# Editing a nanobody against a DUF3471 domain-containing protein

The target was a DUF3471 domain-containing protein from Spirosomataceae.

Target sequence, possibly a single domain: MKALFLSALLMYTSAAVSPVSAHNTPNQASAFITADDKELQQYAGTYTFTENGTFQKLTITVEKGELYGQVDSNESYKLVKQSEPDSYKSTSTYGSVYTFTRDPNTKAVTGFRMKIMDYNLEGKKDKQ

Starting nanobody, numbered sequentially along the chain: EVQLVESGGGLVQAGGSLRLSCVASGITKPNIKMAWYRQPPGNERDWVATIVLDEKSYADSVKGRFTVSRDNAKNTLYLQMNSLEPEDTATYYCWDFMRNIWGQGTLVTVSS

Every structure and binding outcome described here was predicted by computation, and none was measured.

1. The first mutant carried V52S in CDR2 of the starting nanobody, which had no reliable pose from which to read contacts. It scored above the start and became the template, the design on which further edits were made. S52 formed a backbone hydrogen bond with target N74, so a small polar residue may have helped the loop settle there.

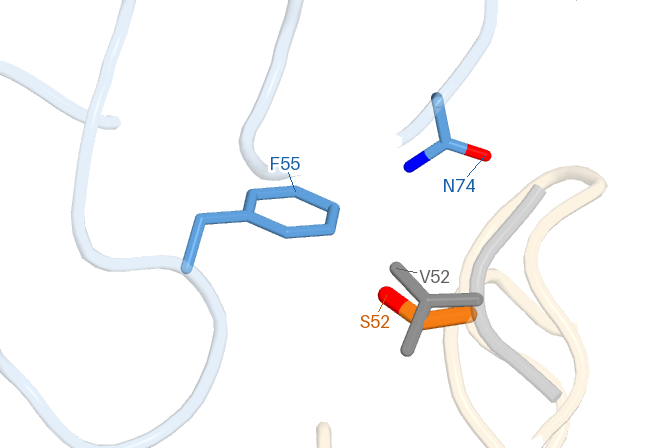
V52S beside target F55 and N74, with the old side chain gray, the new one orange and target residues blue. Throughout, dashed lines are the polar contacts of just the one model drawn; the description keeps to bonds found in a majority of the models.

2. I32S in CDR1 came with R99Q in CDR3. I32 had packed against target F55, I116, M117 and Y119, while R99 hydrogen-bonded to that tyrosine. The calculation strongly disfavored the pair, and no dependable pose emerged. Serine probably covered the hydrophobic patch poorly, though either edit could have been responsible.

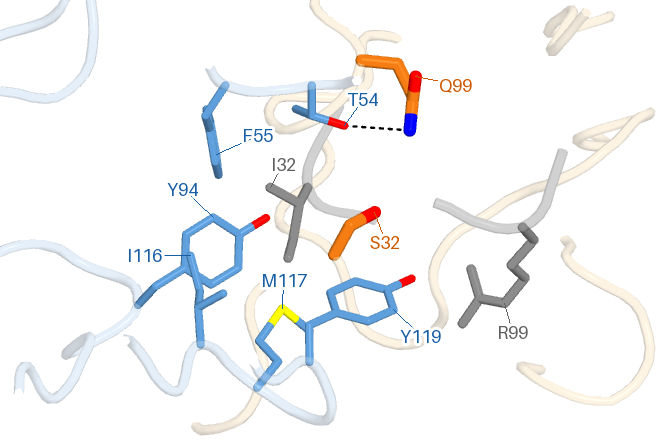
I32S and R99Q with target F55, I116, M117 and Y119.

3. L53V and E55G both altered CDR2. L53 had touched target F55, V71, N74 and Y94; E55 had rested on target S73, with a backbone hydrogen bond to N74. This mutant scored far below the template and could not be placed with confidence. Valine's shorter reach or glycine's flexibility may have unsettled the loop.

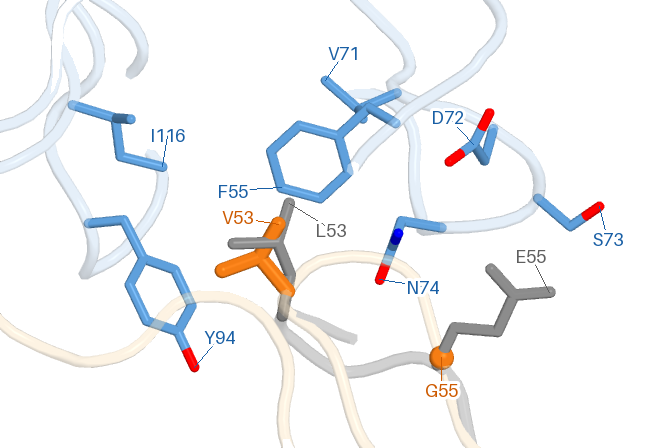
L53V and E55G overlaid on the template's pose, near target F55, V71, S73, N74 and Y94.

4. K29R changed a CDR1 lysine lying against target D118 and Y119, and S52D replaced the serine bonded to target N74. Binding was predicted to be much weaker, with no clear pose. A new negative charge near target D72 was one possible cause, but the bulkier arginine could not be excluded.

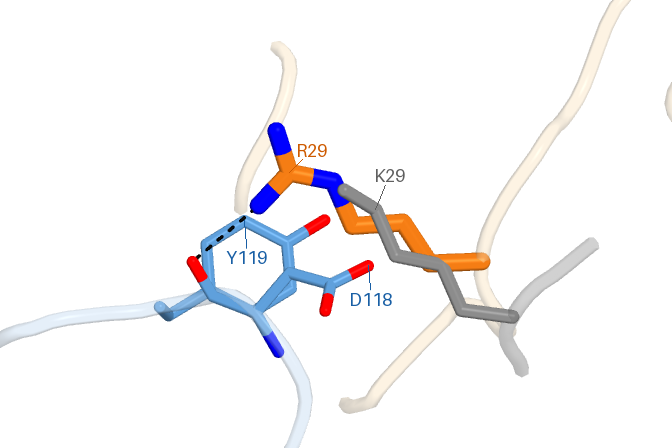
K29R beside target D118 and Y119.

5. D54M replaced a CDR2 aspartate that hydrogen-bonded to target Y77 and shared a backbone hydrogen bond with target N74. The edit was predicted to impair binding severely. No convincing complex formed, suggesting that this site needed a short, polar hydrogen-bond acceptor.

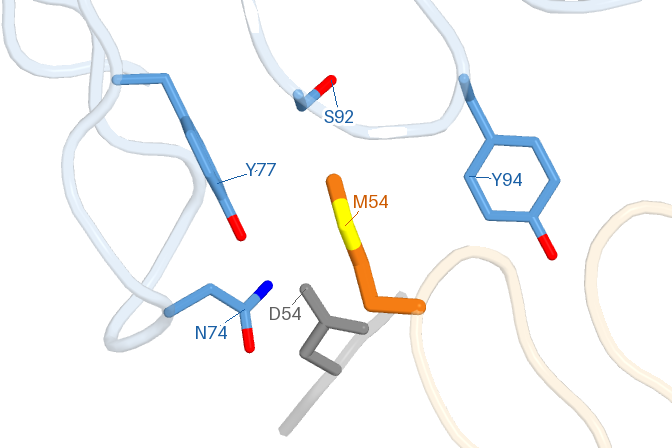
D54M among target N74, Y77, S92 and Y94.

6. I32L reshaped the CDR1 side chain that sat on target F55, I116, M117 and Y119. The calculation favored it, making this the template. L32 kept those partners and added target Y94, while binder E55 no longer lay close to the like-charged target D72. Leucine, branching farther from the backbone, perhaps fitted the patch better while staying hydrophobic.

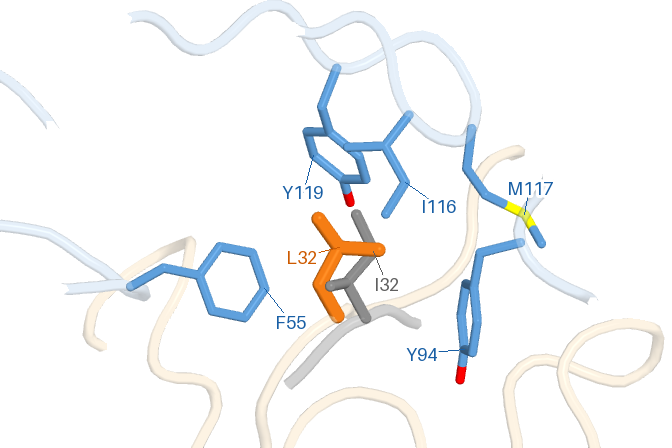
I32L with target F55, Y94, I116, M117 and Y119.

7. D54I put a branched hydrocarbon in place of the aspartate bonded to target N74 and Y77. The mutant scored far below the template. Like methionine, isoleucine left the pose unresolved, again pointing to a need for aspartate's polar end.

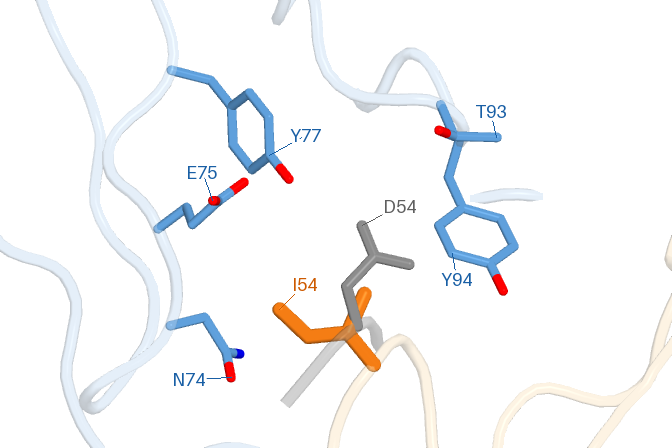
D54I near target N74, Y77, T93 and Y94.

8. P30G in CDR1 was paired with E55L in CDR2. P30 had touched target M117 and E55 target S73, with backbone hydrogen bonds to target Y119 and N74, respectively. Predicted to bind more tightly, this mutant became the template. Those bonds persisted, G30 gave up the M117 contact, and L55 added packing on target N74, although binder S52 lost its bond there. Removing a charge near target D72 or freeing CDR1 from proline may have helped.

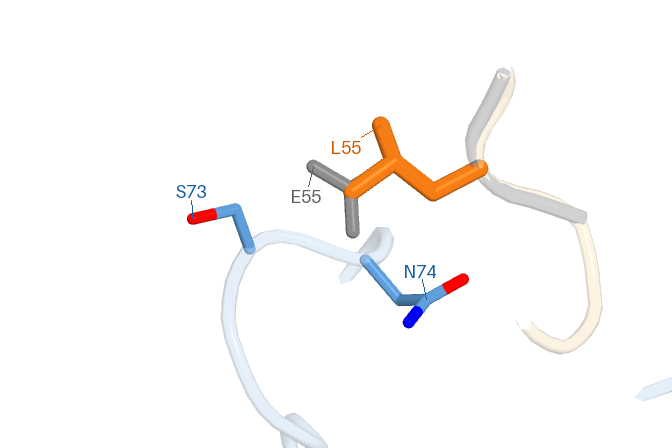
E55L beside target S73 and N74.

9. K29I and D54M replaced the lysine that contacted target D118 and Y119 and the aspartate bonded to target N74 and Y77. The combination was heavily disfavored by the calculation and yielded no trustworthy pose. D54M alone had done the same earlier, so little could be inferred about K29I.

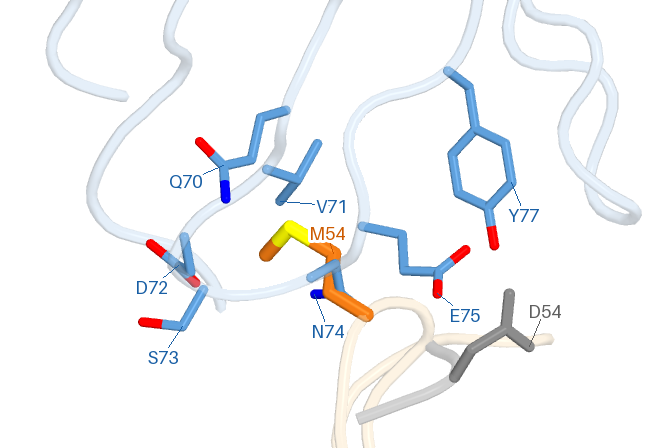
D54M overlaid on the template's pose, near target S73, N74, E75 and Y77.

10. L53Q introduced an amide where leucine had nestled among target F55, V71, N74 and Y94. Predicted binding weakened sharply, and the nanobody's placement became uncertain. This largely hydrophobic pocket probably offered too little to compensate for burying a polar group.

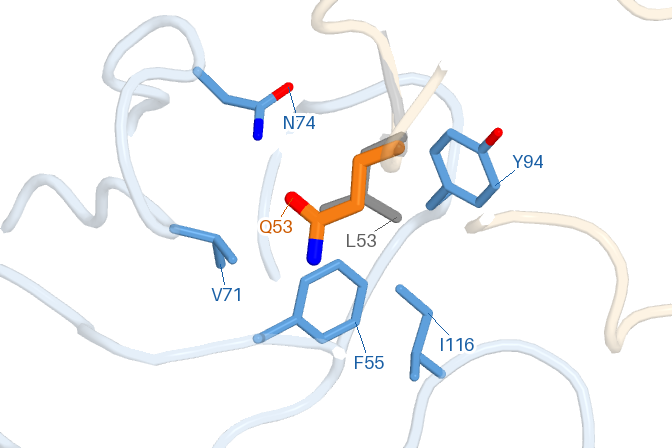
L53Q overlaid on the template's pose, among target F55, V71, N74 and Y94.

11. N31L in CDR1 and N100K in CDR3 replaced asparagines that had no consistent contact with the target. The mutant scored above the template, and both edits were carried forward. L31 still lacked a steady partner and K100 only grazed target G53, but binder D54 gained a hydrogen bond to target T93 and binder F97 settled against target T54. The benefit may have been indirect, since the edited residues' own contacts did not explain it.

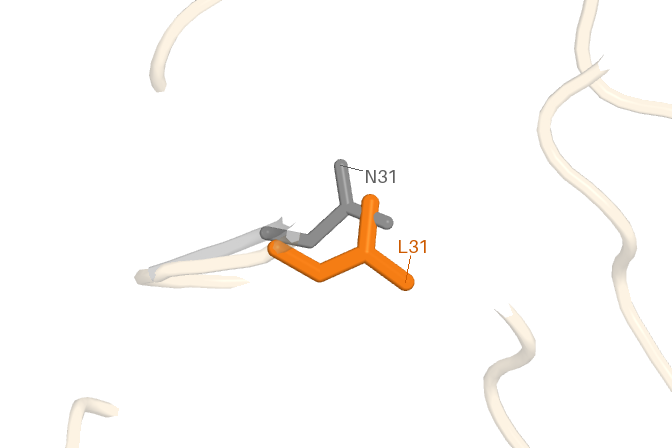
N31L, with no target residue near enough to be drawn.

12. K33S in CDR1 and F97S in CDR3 shortened residues that packed against and hydrogen-bonded with target T54; K33 also touched target F55. The calculation strongly disfavored this mutant. S33 still touched target T54 and S97 hydrogen-bonded to it, but S33 did not reach F55, and binder framework residue N72 lost contact with target M117. The serines probably buried too little surface, though their effects were not separated.

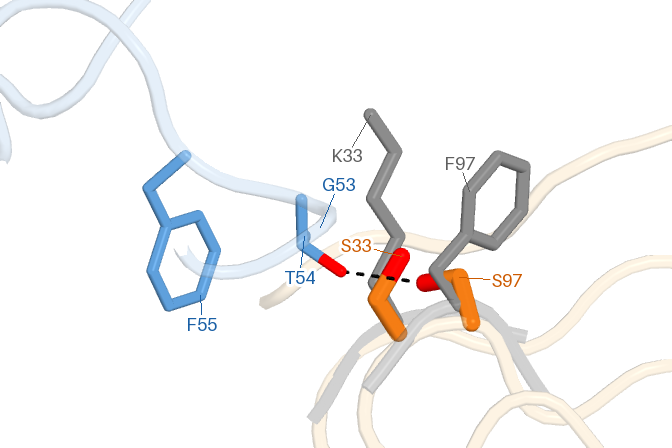
K33S and F97S with target G53, T54 and F55.

13. K29L and L32W both lay in CDR1, where K29 had leaned on target D118 and Y119, and L32 on target F55, I116, M117 and Y119. The mutant was predicted to bind far more weakly and had no credible pose. Tryptophan may have been too large for a site that accepted leucine and isoleucine, although losing the lysine could also have mattered.

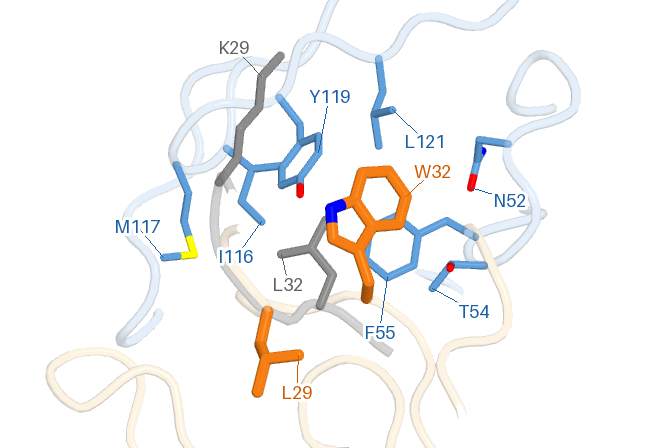
K29L and L32W with target F55, I116, M117, Y119 and L121.

14. G30P restored the original proline, alongside L55T. G30 had made a backbone hydrogen bond to target Y119, and L55 had rested on target S73. Together the edits were predicted to impair binding. P30 regained target M117, and T55 traded S73 for more contact with target N74, including added hydrogen bonding. Binder D54 packed on target Y77 but lost its bond to T93, and the losses apparently outweighed the gains.

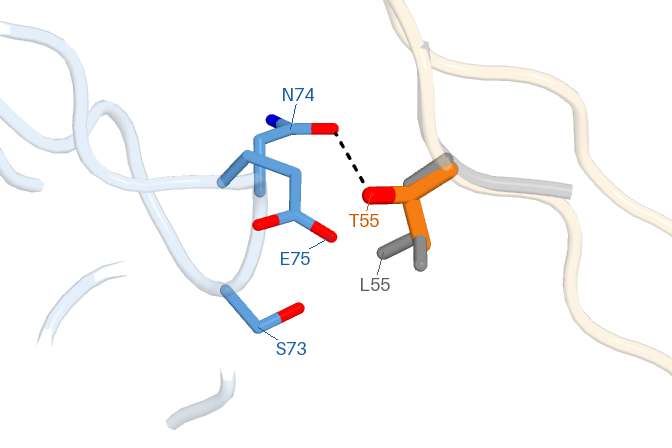
L55T beside target S73, N74 and E75.

15. R99H exchanged the CDR3 arginine that hydrogen-bonded to target Y119. The mutant scored about level with the template, which was retained. H99 packed against the tyrosine instead, binder K100 met target N52, and binder D54 lost its bond to target T93. New packing seemed to offset the lost hydrogen bonding.

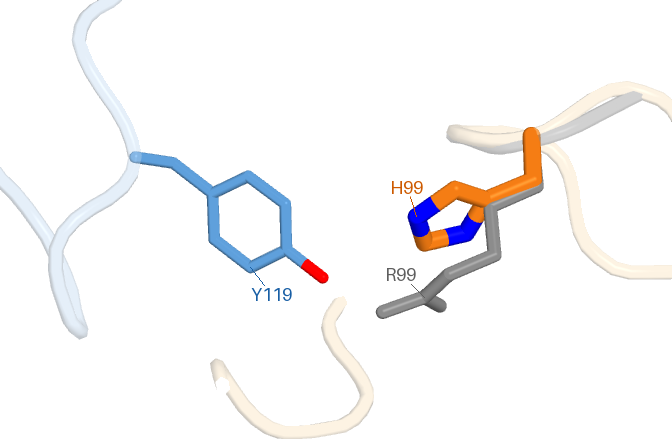
R99H beside target Y119, with the template overlaid on the mutant's pose.

16. L53F placed an aromatic ring where leucine had contacted target F55, V71, N74 and Y94. It scored far below the template. F53 kept these neighbors and reached target I116, and other contacts appeared, including a salt bridge from binder K100 to target E51. However, binder G30 and L32 lost their interactions with target Y119, and binder D54 its bond to target Y77. The larger ring probably shifted the nanobody away from more valuable contacts.

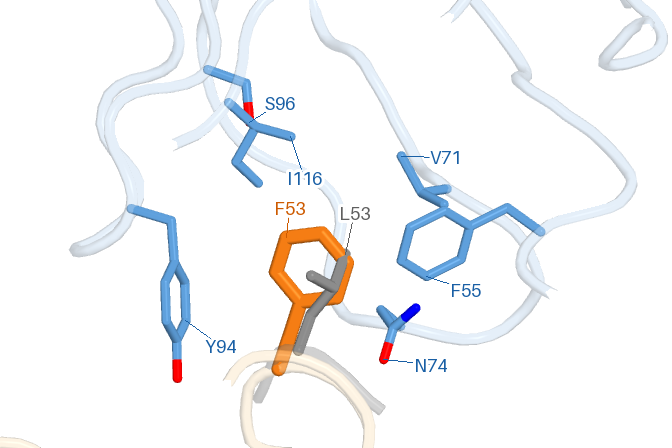
L53F among target F55, V71, N74, Y94 and I116.

17. S52V restored the starting valine, together with R99L. S52 had only brushed target F55 and N74, whereas R99 hydrogen-bonded to target Y119. A large loss of binding was predicted, with no settled pose. That matched the starting design's behavior with V52, but leucine's inability to replace arginine's hydrogen bond was also a plausible cause.

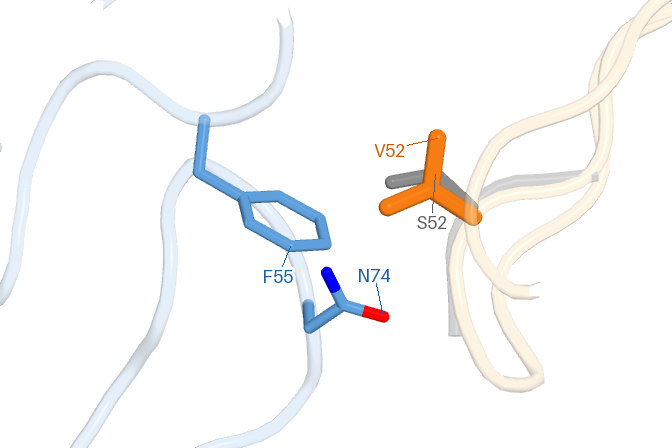
S52V overlaid on the template's pose, near target F55 and N74.

18. G30M added a long side chain to the CDR1 glycine that had a backbone hydrogen bond with target Y119. The calculation disfavored it. M30 kept the bond and reached target M117, but binder L32 and N72 lost that partner, and binder D54 lost its bond to target T93. The methionine seemingly displaced existing packing.

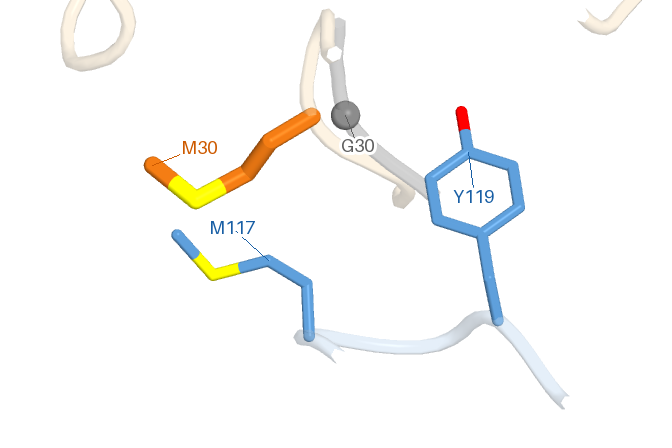
G30M beside target M117 and Y119.

19. L55T, this time alone, replaced the leucine that lay on target S73 and shared a backbone hydrogen bond with target N74. The mutant was predicted to bind more weakly. T55 added hydrogen bonding to N74 but lost the S73 packing, and binder D54 again lost its bond to target T93. Leucine's packing appeared more useful than threonine's hydroxyl, which could also account for mutant 14.

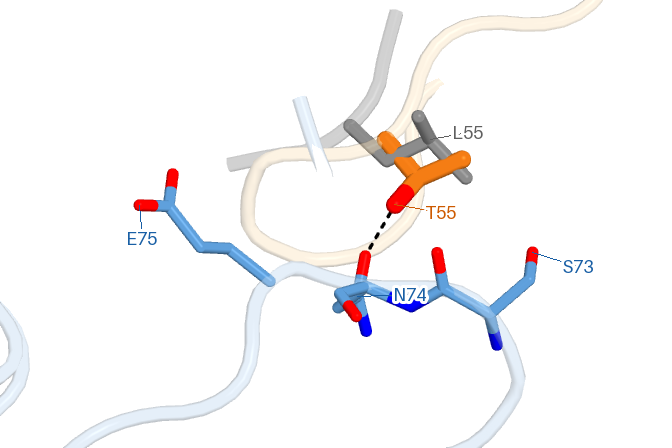
L55T with target S73, N74 and E75.

The best design overall was mutant 11, which carried P30G, N31L, I32L, V52S, E55L and N100K. It scored far above the start, and its interface was predicted with confidence.

Final sequence: EVQLVESGGGLVQAGGSLRLSCVASGITKGLLKMAWYRQPPGNERDWVATISLDLKSYADSVKGRFTVSRDNAKNTLYLQMNSLEPEDTATYYCWDFMRKIWGQGTLVTVSS

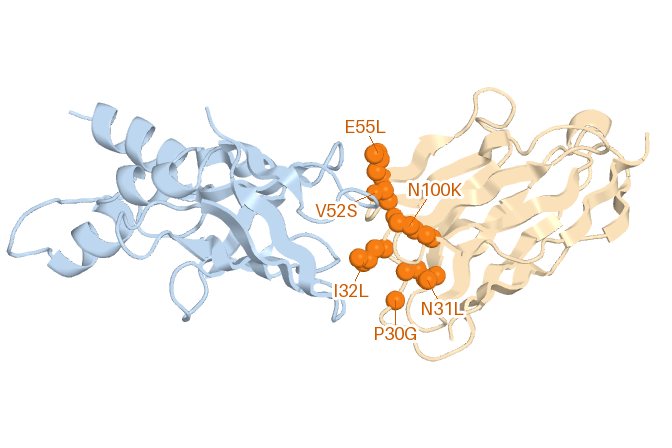
The final complex, with the target pale blue, the binder pale orange and side chains that differ from the start as orange spheres.

The predictions favored medium-sized hydrophobic side chains at the center of the interface: binder L32 against target F55, I116, M117 and Y119, and binder L53 against target F55, V71, N74 and Y94. In CDR2 they also favored aspartate at 54 for hydrogen bonds to target Y77 and T93, leucine at 55 against target S73, and serine over valine at 52. Glycine suited binder position 30, with its backbone bond to target Y119, and arginine or histidine served at 99. Binder K29 and M98 also met target Y119, K33 and F97 held target T54, and framework R70 and N72 reached target Y94 and M117, though none of these was edited alone.

The calculation disfavored glutamine or phenylalanine at binder position 53, hydrophobic replacements at 54, threonine at 55 and methionine at 30. Serine or tryptophan at 32 and serines at 33 and 97 also fared poorly, on evidence from paired edits only. Added contacts often failed to improve predicted binding when they came at the expense of established ones.